Editing a nanobody against the cellobiose-specific PTS IIB component

The target is the PTS system cellobiose-specific IIB component from Bacillaceae: MKRILLACSAGMSTSMVVSKMKKAAETLGEEYYIYAIPEGAIEEELQAHHDEVVVIMLGPQVRFARRATEKRAAPYGIPVDVMDVRLYGTADGEKLLQKALQLAKQRQ

The starting nanobody, numbered sequentially rather than by an antibody scheme, is: EVKLVESGGGLVQPGGSLRLSCAASGSTSSIFIMGWYRQTPGKQRDLVADIDKDGYTMYGDSVKGRFTISRDNTKNTVYLQMNSLKPEDTAVYYCYGMTRPGVLYWGQGTQVTVSS

Here is the predicted structure of the unmutated complex.
Amino acid sequence: MKRILLACSAGMSTSMVVSKMKKAAETLGEEYYIYAIPEGAIEEELQAHHDEVVVIMLGPQVRFARRATEKRAAPYGIPVDVMDVRLYGTADGEKLLQKALQLAKQRQ
Amino acid sequence: EVKLVESGGGLVQPGGSLRLSCAASGSTSSIFIMGWYRQTPGKQRDLVADIDKDGYTMYGDSVKGRFTISRDNTKNTVYLQMNSLKPEDTAVYYCYGMTRPGVLYWGQGTQVTVSS
């Protein structure tokens, strides 16, 4: 099962984003495991699940970690991006999912 | 309960400069990210620039190299220096702030018009 990994520092907005992205994924007809972990847990998560993770989306609150996360994900070809502040703050799951899938398709 | 007030918008010729200010009041210690989005009629708001309390900045691709965001922590104010302005920079510029939990606040907007 393909994984869409969200990484954040925590917060109710992140839980809402995951819920809204799951709802949007149901209309696409493909199964995705969409979940969030603390930013500090990314390296262990990639060691365990890099074959399944297709994209990493960082919450705006942990955007300082973008470069380091890109380096950790680079050996696996996993794209990394920071969620748009407006989309994150309004929990726009449909547009966040569309962006995540666009990035996942750019893997090579 | 944060209030954001923009100032500094107006009419300017192509190639000119403007400086926008956004002053935050209320529970300002809770604001982590401050910056601007802009909106042209019929389109969604696009990121212009923002800066967090740690000094990390982000810029929209179309403004990189021309716009500079800065923050004065003592005044709870962010500034956007807009240089080399182009007609496509014409928009309503909205100040925004986001708390660490992710709560968004928006200002009322200030019009910037770049036209000869």
């Amino acid at each position: 099962m393909k994984r869409i990994l969200l990484a954040c520092s925590a917060g109710m907005s992140t839980s809402m984003v995951v819920s809204k992205m799951k709802k949007a994924a149901e209309t696409l007809g493909e199964e995705y495991y969409i979940y969030a972990i603390p930013e500090g847990a990314i390296e262990e998560e990639l060691q365990a699940h890099h074959d399944e993770v297709v994209v990493i989306m960082l919450g705006p609150q942990v955007r300082f970690a973008r470069r380091a996360t890109e380096k950790r994900a680079a050996p696996y070809g996993i794209p990394v991006d920071v969620m748009d502040v407006r989309l994150y703050g309004t929990a726009d799951g449909e547009k966040l999912l569309q962006k995540a899938l666009q990035l996942a398709k750019q893997r090579q | 309960e944060v209030k954001l007030v923009e100032s500094g918008g107006g009419l300017v010729q192509p190639g000119g400069s403007l400086r926008l200010s956004c002053a935050a009041s209320g529970s300002t210690s809770s604001i982590f990210i401050m910056g601007w989005y802009r909106q042209t009629p019929g389109k969604q708001r696009d990121l212009v620039a923002d800066i967090d309390k740690d000094g990390y900045t982000m810029y929209g691709d179309s403004v990189k190299g021309r716009f500079t965001i800065s923050r004065d922590n003592t005044k709870n104010t962010v500034y956007l220096q807009m240089n080399s302005l182009k007609p496509e920079d014409t928009a309503v510029y909205y100040c925004y702030g986001m708390t660490r939990p992710g709560v968004l606040y928006w200002g009322q907007g200030t019009q910037v018009t770049v036209s000869s």

Nothing here is measured: structures and binding outcomes alike are computational predictions.

1. Is M98->N, in the binder's CDR3, favourable or unfavourable for binding? Unfavourable, by prediction. Methionine rests against the target's P60, V85 and Y88, whereas the mutant cannot be placed reliably on the target. Asparagine is probably too short and polar for that hydrophobic patch.

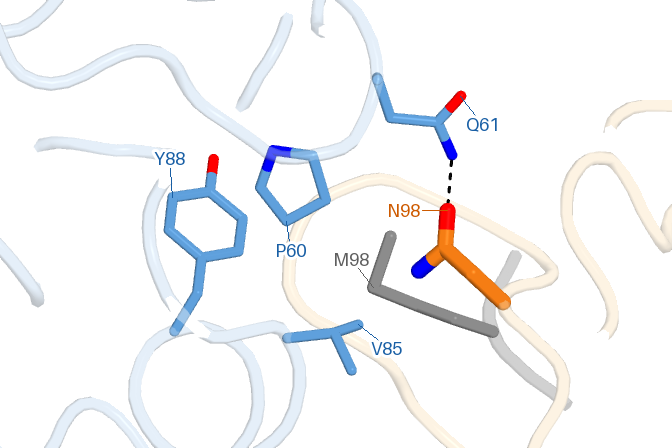
M98->N beside target P60, Q61, V85 and Y88, with the old side chain gray, the new one orange and target residues blue. Dashes in these pictures mark polar contacts in a single prediction; a bond that most other predictions lack is treated as absent in the text.

2. Does S30->I, in CDR1, enhance binding? No, it reduces predicted binding. The serine makes no lasting contact with the target, and the mutant's binding mode is uncertain, so contacts do not explain the loss.

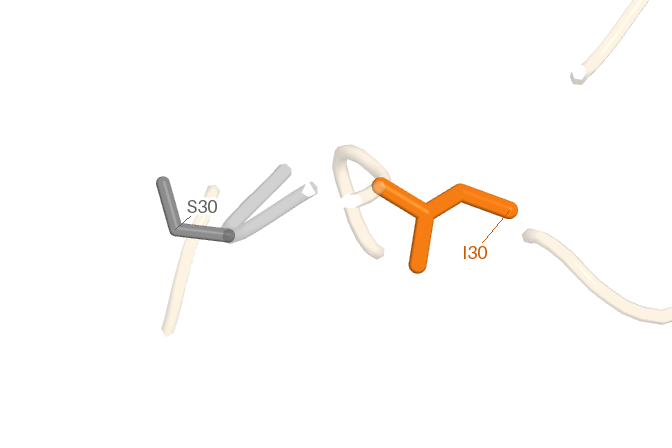
S30->I laid onto the earlier design's pose, with no target residue close enough to draw.

3. Does Y56->N, in CDR2, cost us anything? Yes, binding is expected to weaken. Tyrosine leans on the target's F64 while its backbone hydrogen-bonds to target R63; the mutant has no dependable placement. Asparagine keeps the same backbone, so the missing ring is the likelier cause.

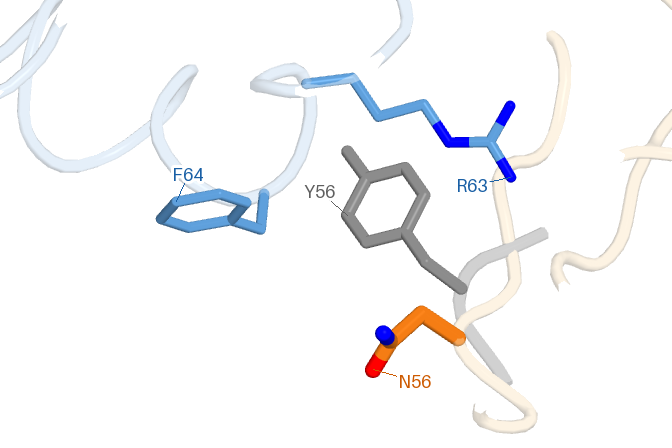
Y56->N with target R63 and F64.

4. Relative to the working design, still the starting sequence, is the L104->W mutant a tighter or a looser binder? Looser, as modelled. This CDR3 leucine lies against the target's V85, R86 and G89. With tryptophan no clear binding mode emerges, perhaps because its broad, rigid rings need more room.

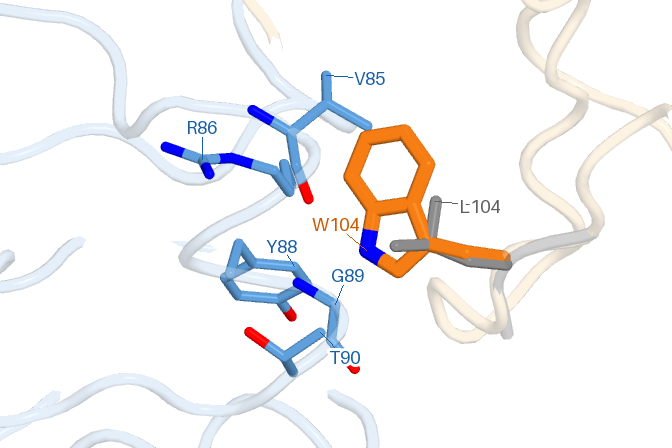
L104->W laid onto the earlier design's pose, with target V85, R86, Y88, G89 and T90.

5. Would I51->W hurt how the binder sticks? No, it is predicted to have no real effect. Both residues only graze the target's R63 from CDR2, which suggests that the extra bulk adds little to the interface. The working design keeps isoleucine.

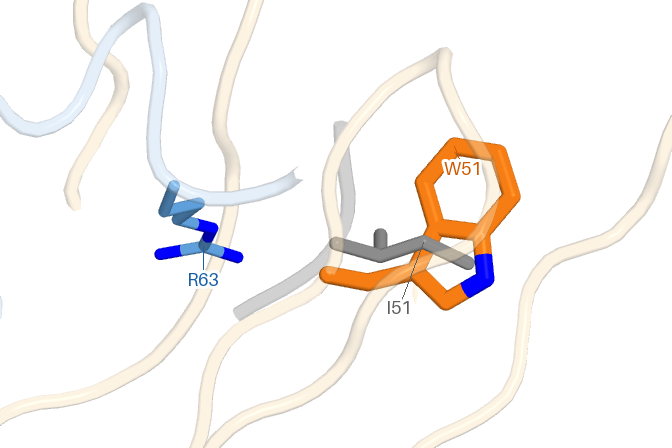
I51->W with target R63.

6. Imagine a mutant that differs from the working design only by M98->I. How would its affinity compare? It is predicted to be lower. Methionine's fit against target P60, V85 and Y88 gives way to an uncertain complex. Isoleucine is hydrophobic too, so this patch seems to need methionine's reach or unbranched shape as well.

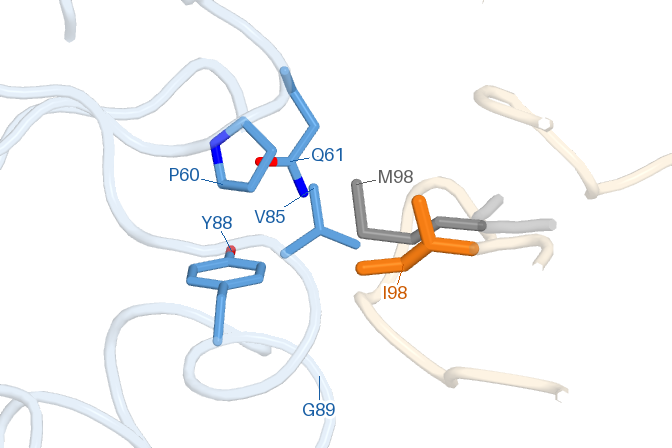
M98->I with target P60, Q61, V85, Y88 and G89.

7. Is Y96->V, at the base of CDR3, favourable or unfavourable? Favourable, and the predicted gain is large. Tyrosine touches the target's V85; valine makes no persistent target contact, but the binder's I33 now reaches V85. Removing the ring may let the surfaces settle together better, so a residue in contact is not necessarily helping. The edit enters the working design.

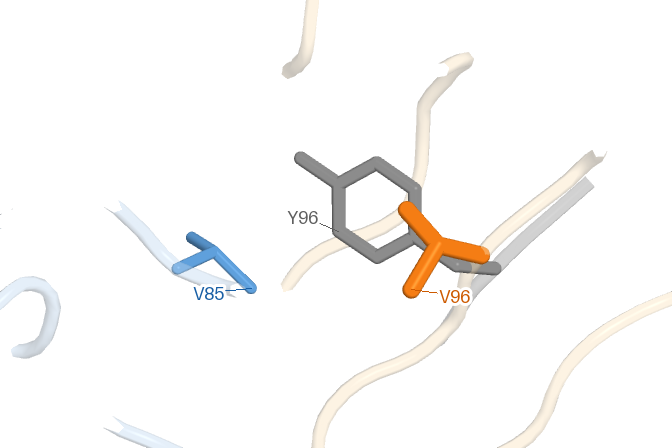
Y96->V with target V85.

8. Does M58->R, in CDR2, enhance binding? No, computed binding falls. Methionine sits against the target's R63 and V82. Arginine keeps both contacts and adds a hydrogen bond to the V82 backbone, but brings its positive charge close to R63. The repulsion plausibly outweighs the new bond.

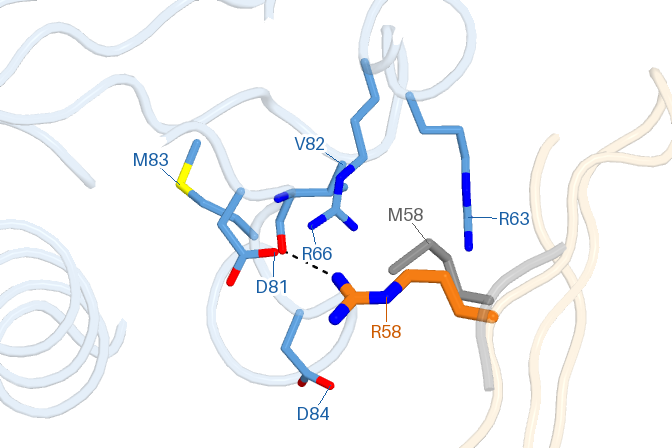
M58->R with target R63, R66, D81, V82, M83 and D84.

9. Does D54->N cost us any binding? No, it gains binding in the prediction. The edit removes a negative charge from CDR2 with little change in shape. Neither residue engages the target consistently, so the contacts leave the gain unexplained. N54 joins V96 in the working design.

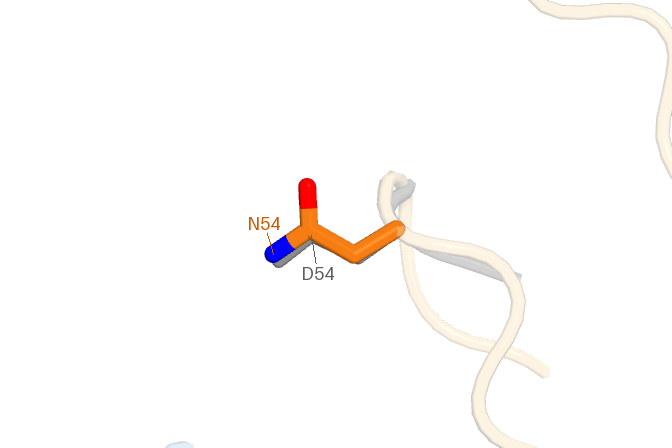
D54->N, with no target residue close enough to draw.

10. Is the G102->L mutant tighter or looser than the working design? Far looser, by prediction. This CDR3 glycine skims the target's S13, Q61, Y88 and G89. Leucine settles against Y88, but target Q61 loses both its contact with binder M98 and its hydrogen bond to the backbone of binder R100. The added side chain probably displaces or reshapes the loop.

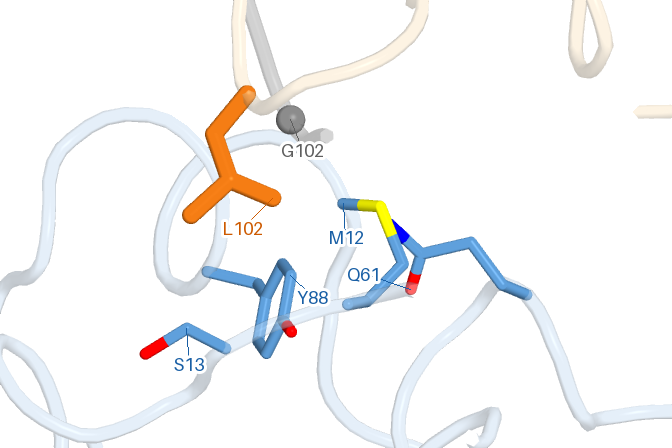
G102->L with target M12, S13, Q61 and Y88.

11. Would L104->F hurt how the binder sticks? Yes, it is predicted to hurt badly. In the working design leucine lies against the target's G89, while the mutant finds no convincing fit. As with tryptophan, an aromatic ring may be too bulky so near the target's backbone.

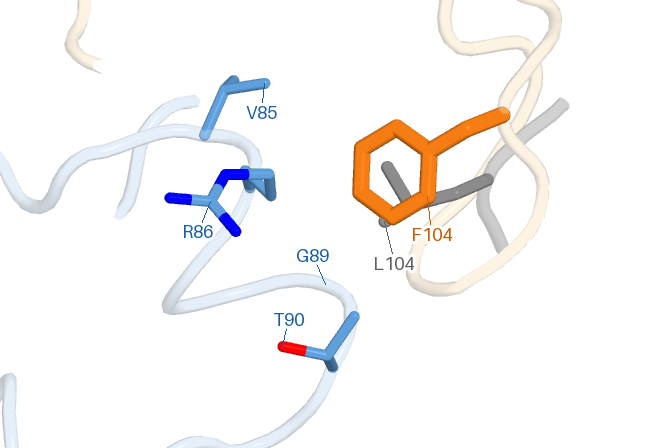
L104->F with target V85, R86, G89 and T90.

12. Suppose the only edit is I33->Y, in CDR1. How would affinity compare? It is expected to be much lower. Isoleucine meets the target's nonpolar P60 and V85, and with tyrosine the complex becomes ill defined. A long ring with a polar tip likely overfills a space suited to a compact hydrocarbon.

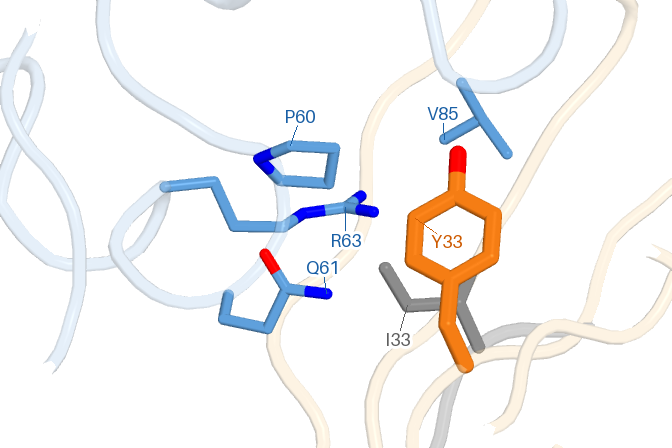
I33->Y with target P60, Q61, R63 and V85.

13. Is Y56->K favourable or unfavourable? Strongly unfavourable, as computed. The backbone hydrogen bond to target R63 survives, but the packing against R63 and F64 disappears. As with asparagine, this points to the value of the ring, and a positive charge near R63 may add to the penalty.

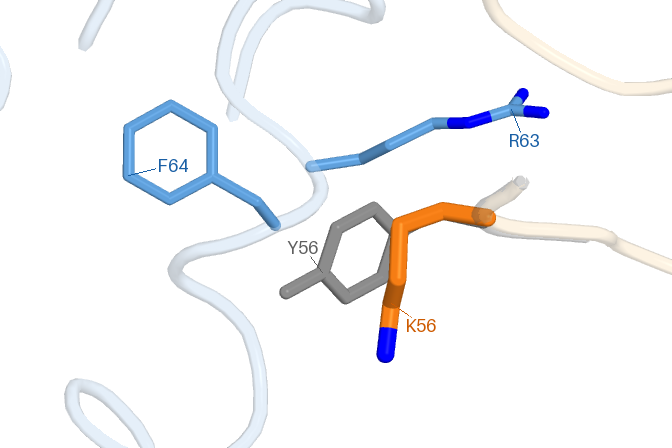
Y56->K with target R63 and F64.

14. Does M98->W enhance binding? No, it sharply reduces predicted binding. Methionine now touches target P60, Q61, V85 and Y88, whereas the mutant has no trustworthy placement. With polar, branched and bulky replacements all losing, the site appears to prefer a slender, flexible, nonpolar chain.

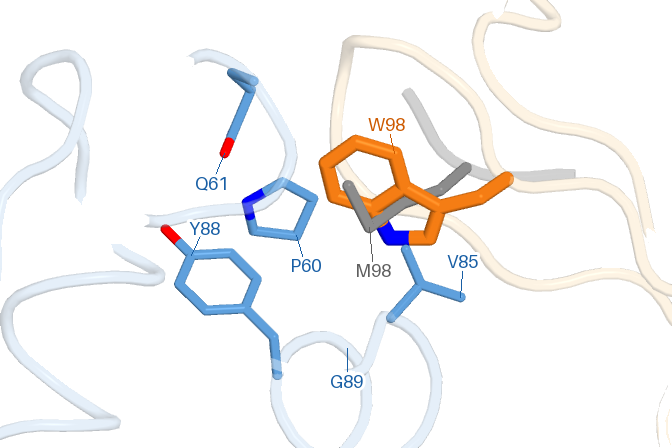
M98->W with target P60, Q61, V85, Y88 and G89.

15. Do Y56->F in CDR2 and P101->E in CDR3, made together, cost us anything? No, modelled binding improves. Phenylalanine preserves the packing against target R63 and F64 and the backbone hydrogen bond to R63, so tyrosine's hydroxyl looks dispensable. Glutamate, like proline, bonds through its backbone to target S13. These unchanged contacts do not explain the gain, and neither edit can be credited alone. Both enter the working design.

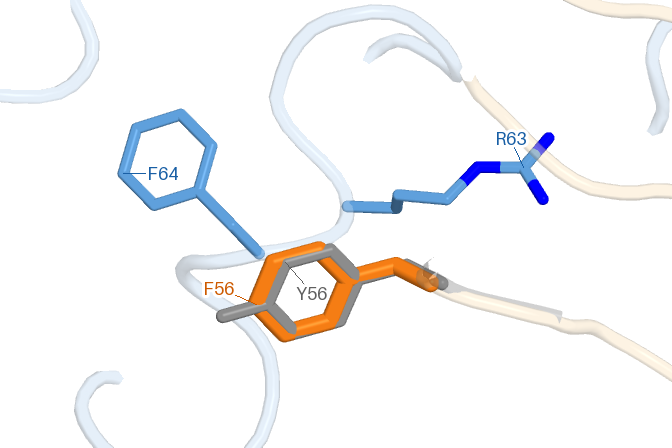
Y56->F with target R63 and F64.

16. Is the R100->N mutant a tighter or a looser binder? Neither; its predicted affinity roughly matches the working design's. This CDR3 position hydrogen-bonds to target Q61 through its backbone in both cases, which is presumably why the swap matters little. Arginine stays.

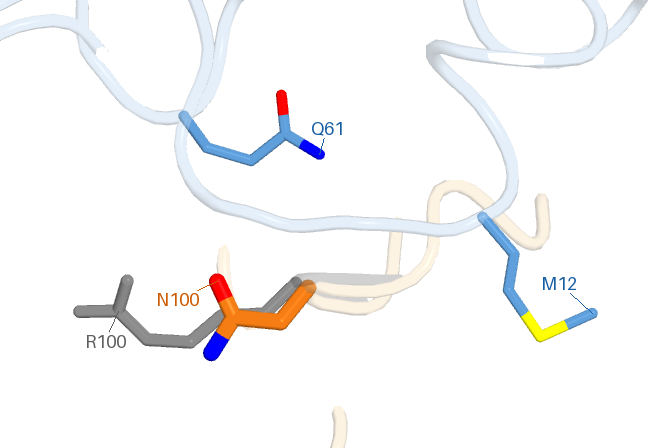
R100->N with target M12 and Q61.

17. Would D50->E together with F56->T, both in CDR2, hurt binding? Yes, the predicted loss is large. Aspartate forms a salt bridge with the target's R63, and phenylalanine covers R63 and F64; the mutant cannot be positioned with confidence. The longer glutamate may misalign the charge pair, and threonine lacks the ring, but their effects cannot be separated here.

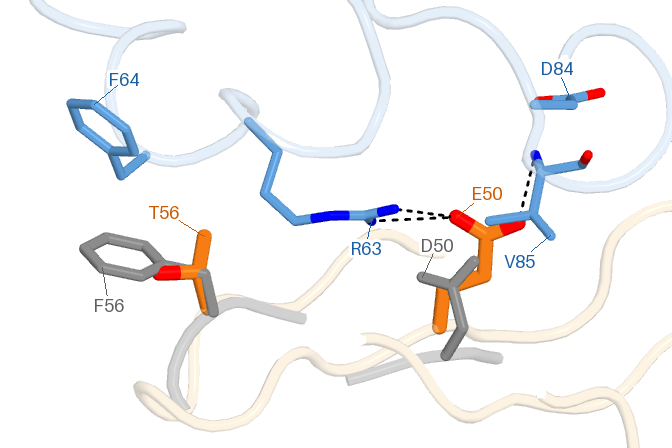
D50->E and F56->T with target R63, F64, D84 and V85.

The best design overall carries D54->N, Y56->F, Y96->V and P101->E, and is predicted to bind far better than the starting nanobody, with a confidently modelled interface.

Its sequence is: EVKLVESGGGLVQPGGSLRLSCAASGSTSSIFIMGWYRQTPGKQRDLVADIDKNGFTMYGDSVKGRFTISRDNTKNTVYLQMNSLKPEDTAVYYCVGMTREGVLYWGQGTQVTVSS

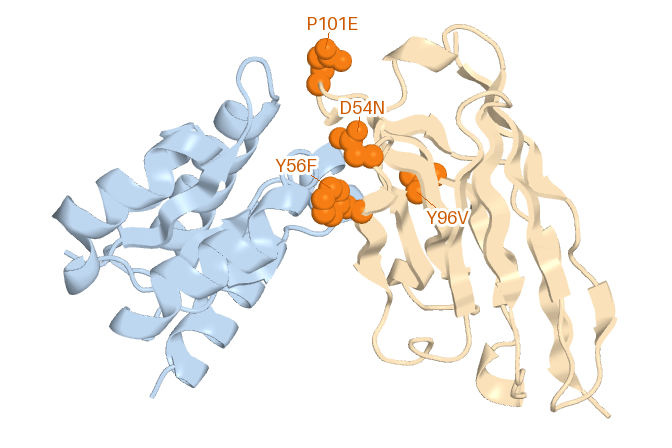
The whole final complex, with the target pale blue, the binder pale orange and side chains that differ from the start as orange spheres.

So what does this target want from a binder? At its hydrophobic surface around P60, V85, Y88 and G89, the predictions favour nonpolar side chains without rings: the binder's compact I33, flexible M98 and L104. Around target R63 and F64, they favour the salt bridge from binder D50 and an aromatic ring at binder position 56, with binder M58 against target V82 nearby.

The binder's backbone at positions 100 and 101 bonds to target Q61 and S13, respectively, and glycine at binder position 102 seems to help the loop stay against Q61. The binder's framework residues Y37, Q44, R45 and W106 engage the target stretch from D84 to R86, although no edit tests them.

The predictions also prefer valine to tyrosine at binder position 96 and asparagine to aspartate at 54, though neither preferred residue stays in touch with the target. They argue against aromatic bulk at binder positions 33, 98 and 104, a shorter or branched chain at 98, a large side chain at 102, loss of the ring at 56, and positive charge beside the target's R63.